The starting design is a 71-residue minibinder that lays its first and third helices against a DUF6881 domain-containing protein from Oscillospiraceae.

Target sequence: MEYIYISYLTHEEDDPAESYVELDETHRERRRVDLYDNGMCFAYGGIYGYSEALSKTPYPESPYGLNRPGEVDARPISGEAFEAFWFQLPERPTGFMDAIF

Starting design: SEKELKREAFSIVRELAEELRRDPGMDPDIIERIVNELEKYRKRLGSKAPLLIAIIGELRDYIEELRRANQ

Here is the predicted structure of the unmutated complex.
């Protein structure tokens, strides 16, 4: 498994500001958490379901292949950092009612 | 375009959210018709709009909760 943190330096309001991603051995998303500017947090994969929201496109061999100066800043993170964040998530999306309602 | 489709879909989501905020017990059949419209956007956007996928799922759960409450 590989673990990646992505900061979307420029993004629309309905796009994530940050993502935490777990990749499988084929470099495809296995679990992902998206964080939005308004504090909304959505998780995909594992116990949260919504696996159809995970990208089917393999990631570059290096996470730095995602980088776009001024737009996307991606870097590797440890599995421990990902798991610590993942296991603190609530059963339902944080801020769902406040973010869209 | 993808950006335009996302903007249209999230405009519908925002309007529904405002209505649900005013009337949390809104007729689930009305909610479902709006969700069916959102599904047309989801089919075109797919995983390029993961938030839309999650919102549709949450709205479907909410419809079920309302229907159980009306049994």

Helix 3 crosses the target's strands, with binder P50, L51 and A54 covering a patch formed by target Y36, M40, F42 and Y44. Further along, binder E58 hydrogen-bonds to target Y50 and pairs with target R92. Helix 1 offers K3 and K6 to the target's acidic loop, E12 to D15, and its other end meets target I100 and F101. All structures and outcomes here come from computation, not measurement. Each design is compared with the reference, the best design so far.

The first design combines P50Y and A54V, and the prediction is a large setback. No reliable pose emerges, so the new contacts are unknown. Both substitutions enlarge residues that lay against target aromatic rings, which suggests crowding, but neither can be blamed alone.

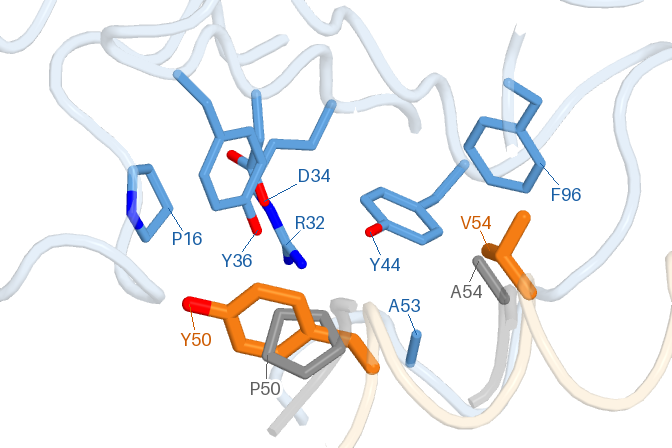
P50Y and A54V near target Y36, Y44 and A53, with old side chains gray, new ones orange and target residues blue. The close-ups each come from a single predicted structure, whose polar contacts are dashed; only those that persist from model to model count as bonds in the text.

In the I53F, L59V design, the predicted interaction is preserved. F53 rests on target E52 and A53 as isoleucine did, while V59 trades a glancing contact with target F101 for packing against F96. Helix 1 gains some contacts and loses others, and the reference stays.

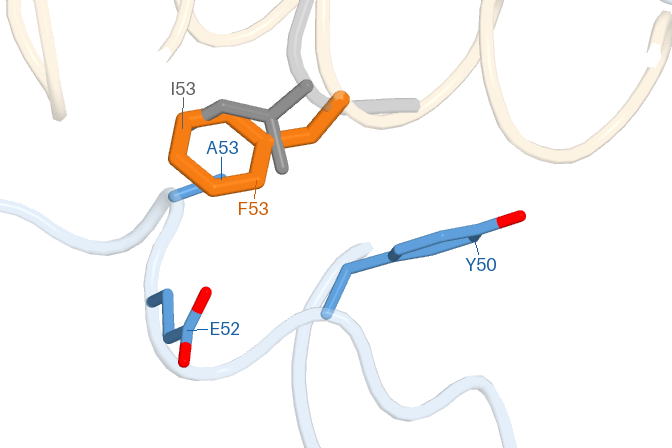
I53F beside target Y50, E52 and A53.

With K6R and I53Y, the design is expected to bind less strongly than the reference. K6 had paired with target D15, and I53 had touched target E52 and A53, but the new pose is too uncertain to show what replaces these contacts.

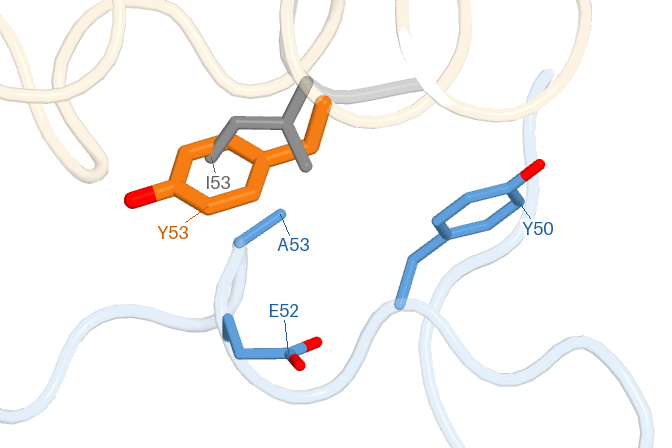
I53Y beside target Y50, E52 and A53.

Following R14K and D61L, the complex shows improved predicted binding. K14 forms a salt bridge with target E13, where arginine had no lasting partner. Position 61 stays marginal, grazing target Y50 instead of R92. The bridge is a plausible contributor, though the substitutions are not separated. Both are carried forward.

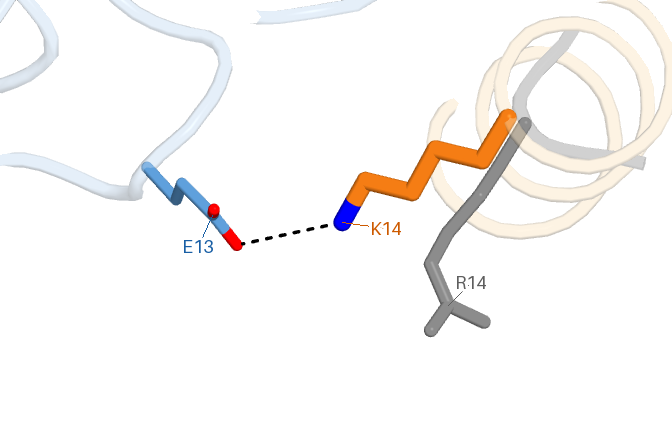
R14K with target E13.

For R21E, the prediction is a setback. Arginine donates hydrogen bonds to the backbone of target I100 and F101. Glutamate cannot do so and loses steady contact, which probably accounts for the decline.

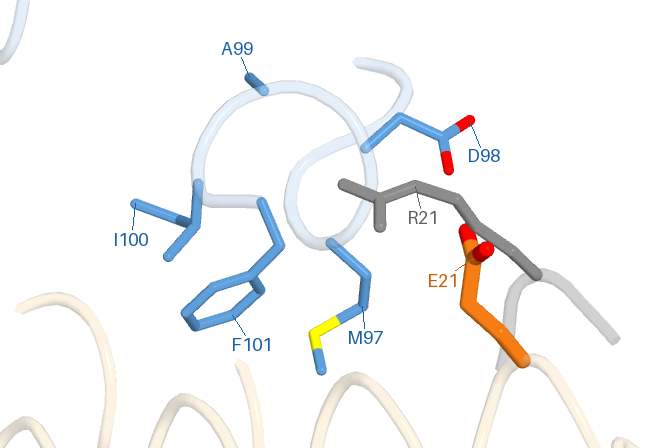
R21E near target M97 to F101.

In the K14A design, the modelled interaction is weakened. Alanine gives up the salt bridge to target E13, and hydrophobic contacts shift elsewhere without compensating. The lysine appears useful in this reference.

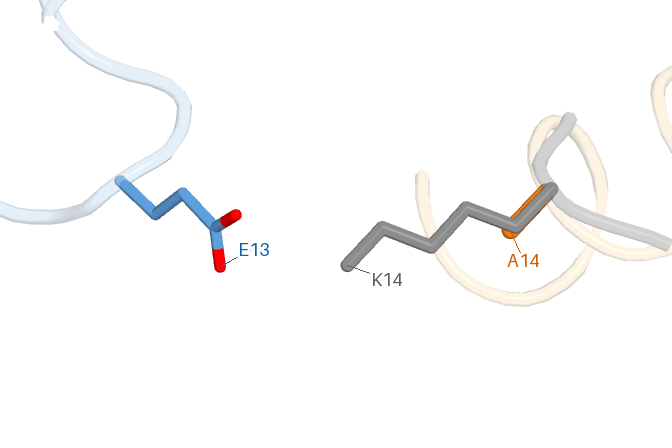
K14A with target E13.

The P50T design is predicted to bind far less strongly than the reference. Threonine still touches target Y44 and A53, but the backbone hydrogen bond to Y44 gives way to a bond with the backbone of A53. Binder K14 and S47 also lose their contacts. Proline's rigid ring may set the start of helix 3 in a way threonine cannot.

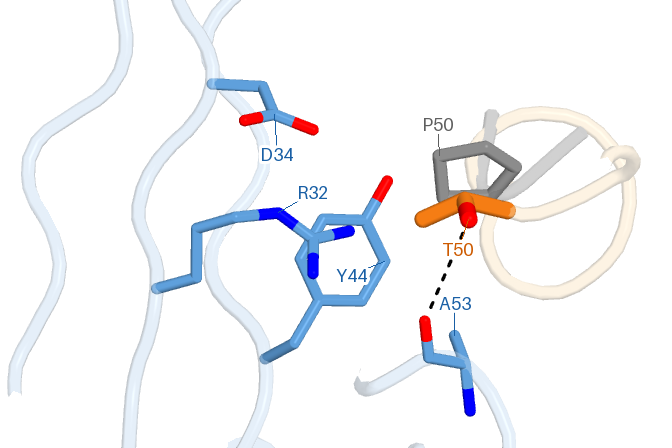
P50T among target R32, D34, Y44 and A53.

After R21M and S47R, computed binding is impaired. Methionine lies against target I100 and F101 but cannot replace arginine's hydrogen bonds. R47 reaches more of the target than serine did, yet brings its positive charge close to target K56. Either change could be costly.

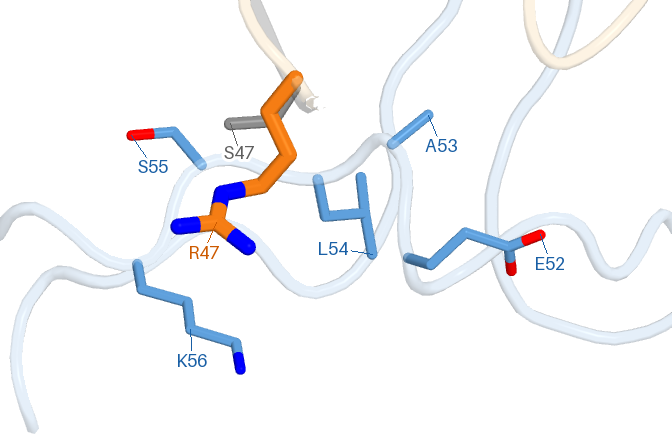
S47R alongside target E52 to K56.

S11E with L51A gives a predicted improvement. Position 11 has no steady contact before or after. A51 lets go of target M40, keeps Y36 and F42, and gains a backbone hydrogen bond to Y44, perhaps because the helix settles differently. Binder K3, K6 and I53 gain packing, while K14 loses its bridge, which is evidently dispensable here. Both substitutions enter the reference, with the credit unresolved.

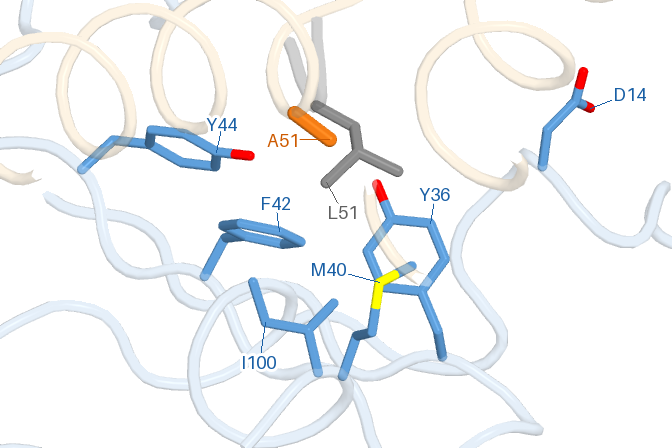
L51A among target Y36, M40, F42 and Y44.

In the Y62V design, the predicted interaction is weakened. Tyrosine reaches target M97, whereas valine seems too short, and binder I53 also parts from target Y50.

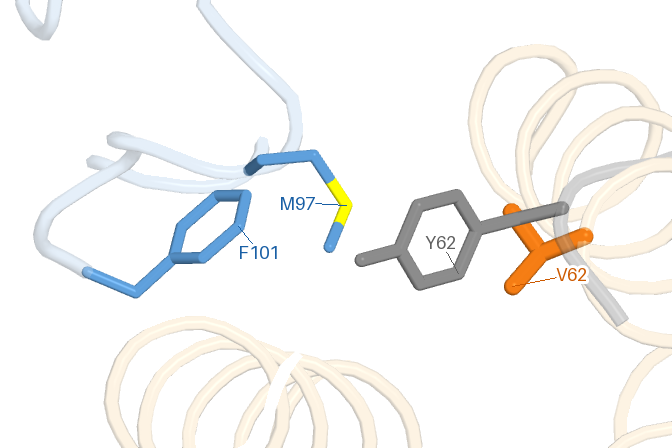
Y62V near target M97 and F101.

Carrying E58D and E65K, the next design is expected to bind far less strongly than the reference. Both glutamates formed salt bridges with target R92. The shorter D58 retains only a hydrogen bond to target Y50, losing its backbone bond there, and K65 confronts R92 with a like charge. Replacing attraction with repulsion probably contributes, although the shares of the substitutions are unknown.

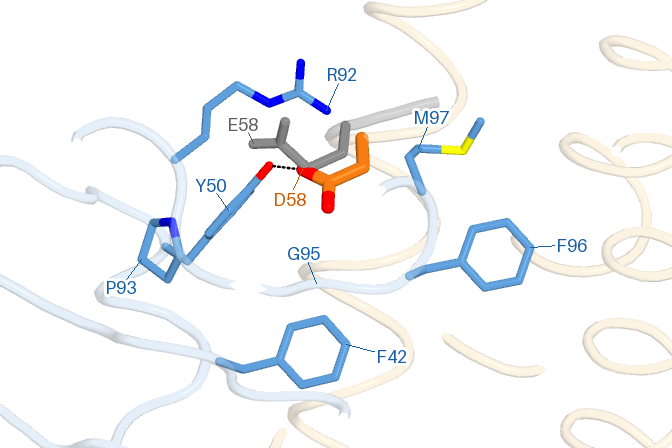
E58D among target Y50, R92, P93 and F96.

Following E58Y, the complex shows impaired predicted binding. The ring lies against target Y50 and P93, but the hydrogen bonds to Y50 and the bridge to R92 disappear. This packing alone seems an inadequate replacement.

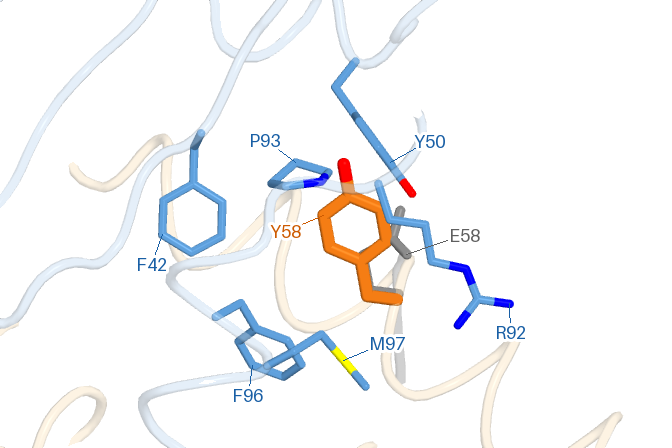
E58Y among target Y50, R92, P93 and F96.

For A51F, the prediction is an improvement, and the substitution is kept. F51 holds on to target F42 and the backbone bond to Y44, while target Y36 passes to binder F10. Binder R7 gains a salt bridge with target D14, although K3 and S47 lose contacts and E11 approaches the like-charged target E13. An aromatic ring suits this aromatic patch, but since F51 gains no new partner, the benefit may come from the wider rearrangement.

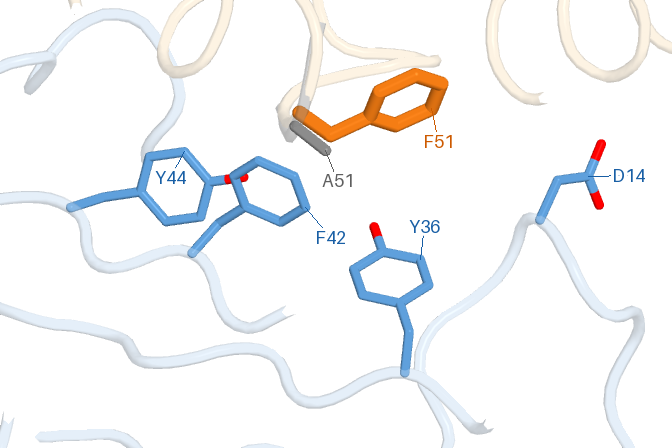
A51F among target D14, Y36, F42 and Y44.

In the E58I design, the modelled interaction is preserved, and the reference keeps glutamate. Isoleucine forfeits the bridge to target R92 but retains the backbone hydrogen bond to target Y50 and nestles against Y50, P93 and F96. Charge is therefore not essential in this setting. The backbone bond, absent with both aspartate and tyrosine, may matter more.

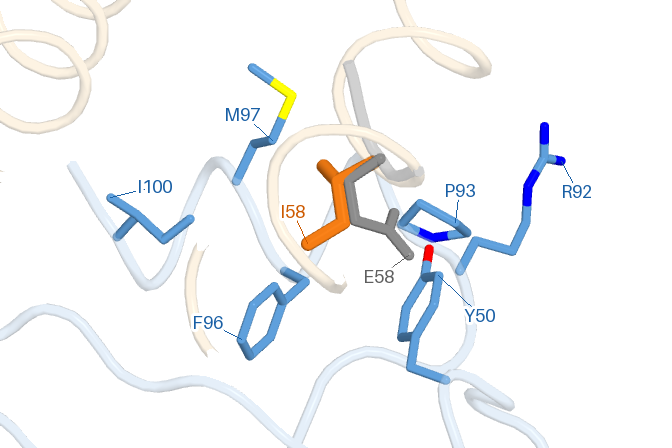
E58I among target Y50, R92, P93 and F96.

The I55V design is predicted to bind about as strongly as the reference and is not adopted. Valine keeps target F42 and exchanges I100 for F96, suggesting that this hydrophobic site tolerates a slightly smaller branched side chain.

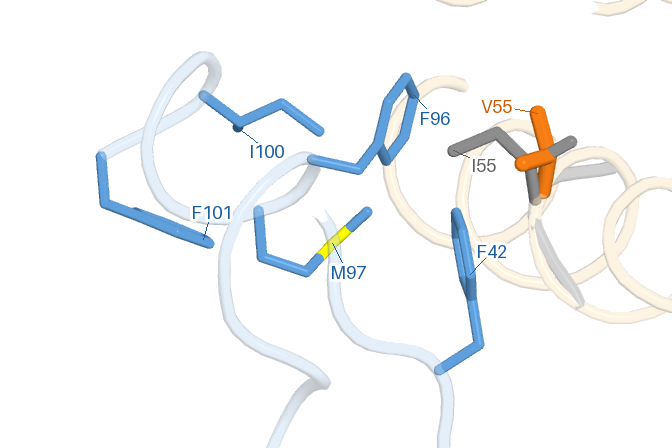
I55V among target F42, F96 and I100.

Following I53P and Y62Q, computed binding is impaired. Proline keeps only target E52, losing Y50 and A53, and it may distort helix 3 because it lacks a backbone amide hydrogen. Y62 has no steady contact in this reference, nor does Q62, so proline is the likelier cause, though it is not tested alone.

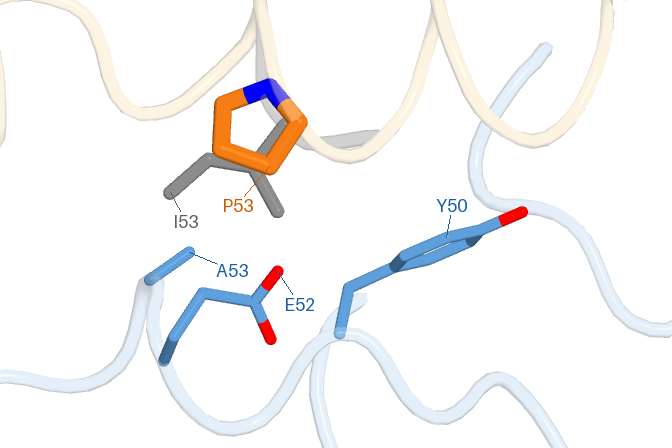
I53P beside target Y50, E52 and A53.

The best design overall is the one produced by A51F. Relative to the start it carries S11E, R14K, L51F and D61L, and it is predicted to bind far better, with a confidently modelled interface.

Final design: SEKELKREAFEIVKELAEELRRDPGMDPDIIERIVNELEKYRKRLGSKAPFLIAIIGELRLYIEELRRANQ

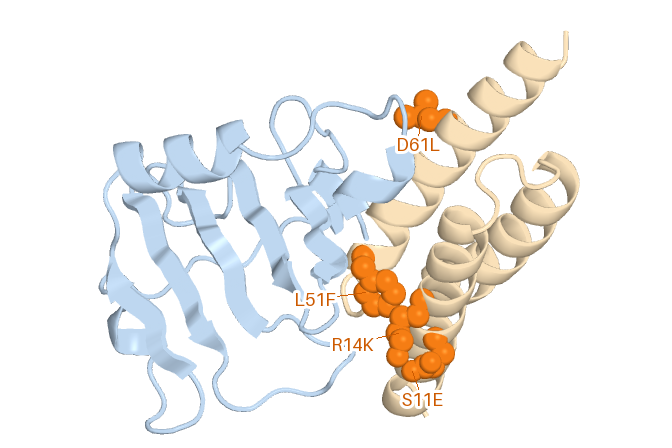
The final complex, with the target pale blue, the binder pale orange and side chains that differ from the start as orange spheres.

The predictions favor a binder whose third helix presents a hydrophobic face to target F42, Y44 and Y50, secured by backbone hydrogen bonds from binder positions 50, 51 and 58. They favor proline at 50, phenylalanine at 51, and isoleucine or possibly phenylalanine at 53. Alanine is the safer choice at 54, isoleucine or valine serves at 55, and position 58 accepts glutamate to pair with target R92 or isoleucine to pack nearby. On helix 1, F10 extends the aromatic contact, and the basic K6 and R7 complement the target's acidic loop. Binder K14, R21 and Y62 are worth keeping, since replacing each alone weakens predicted binding, although none holds a steady contact in the final model.

The predictions disfavor threonine at binder position 50 and tyrosine at 58. With less certainty, because the evidence comes from paired substitutions, they also argue against added bulk at 50 and 54, proline or tyrosine at 53, aspartate at 58, and positive charges facing target K56 or R92.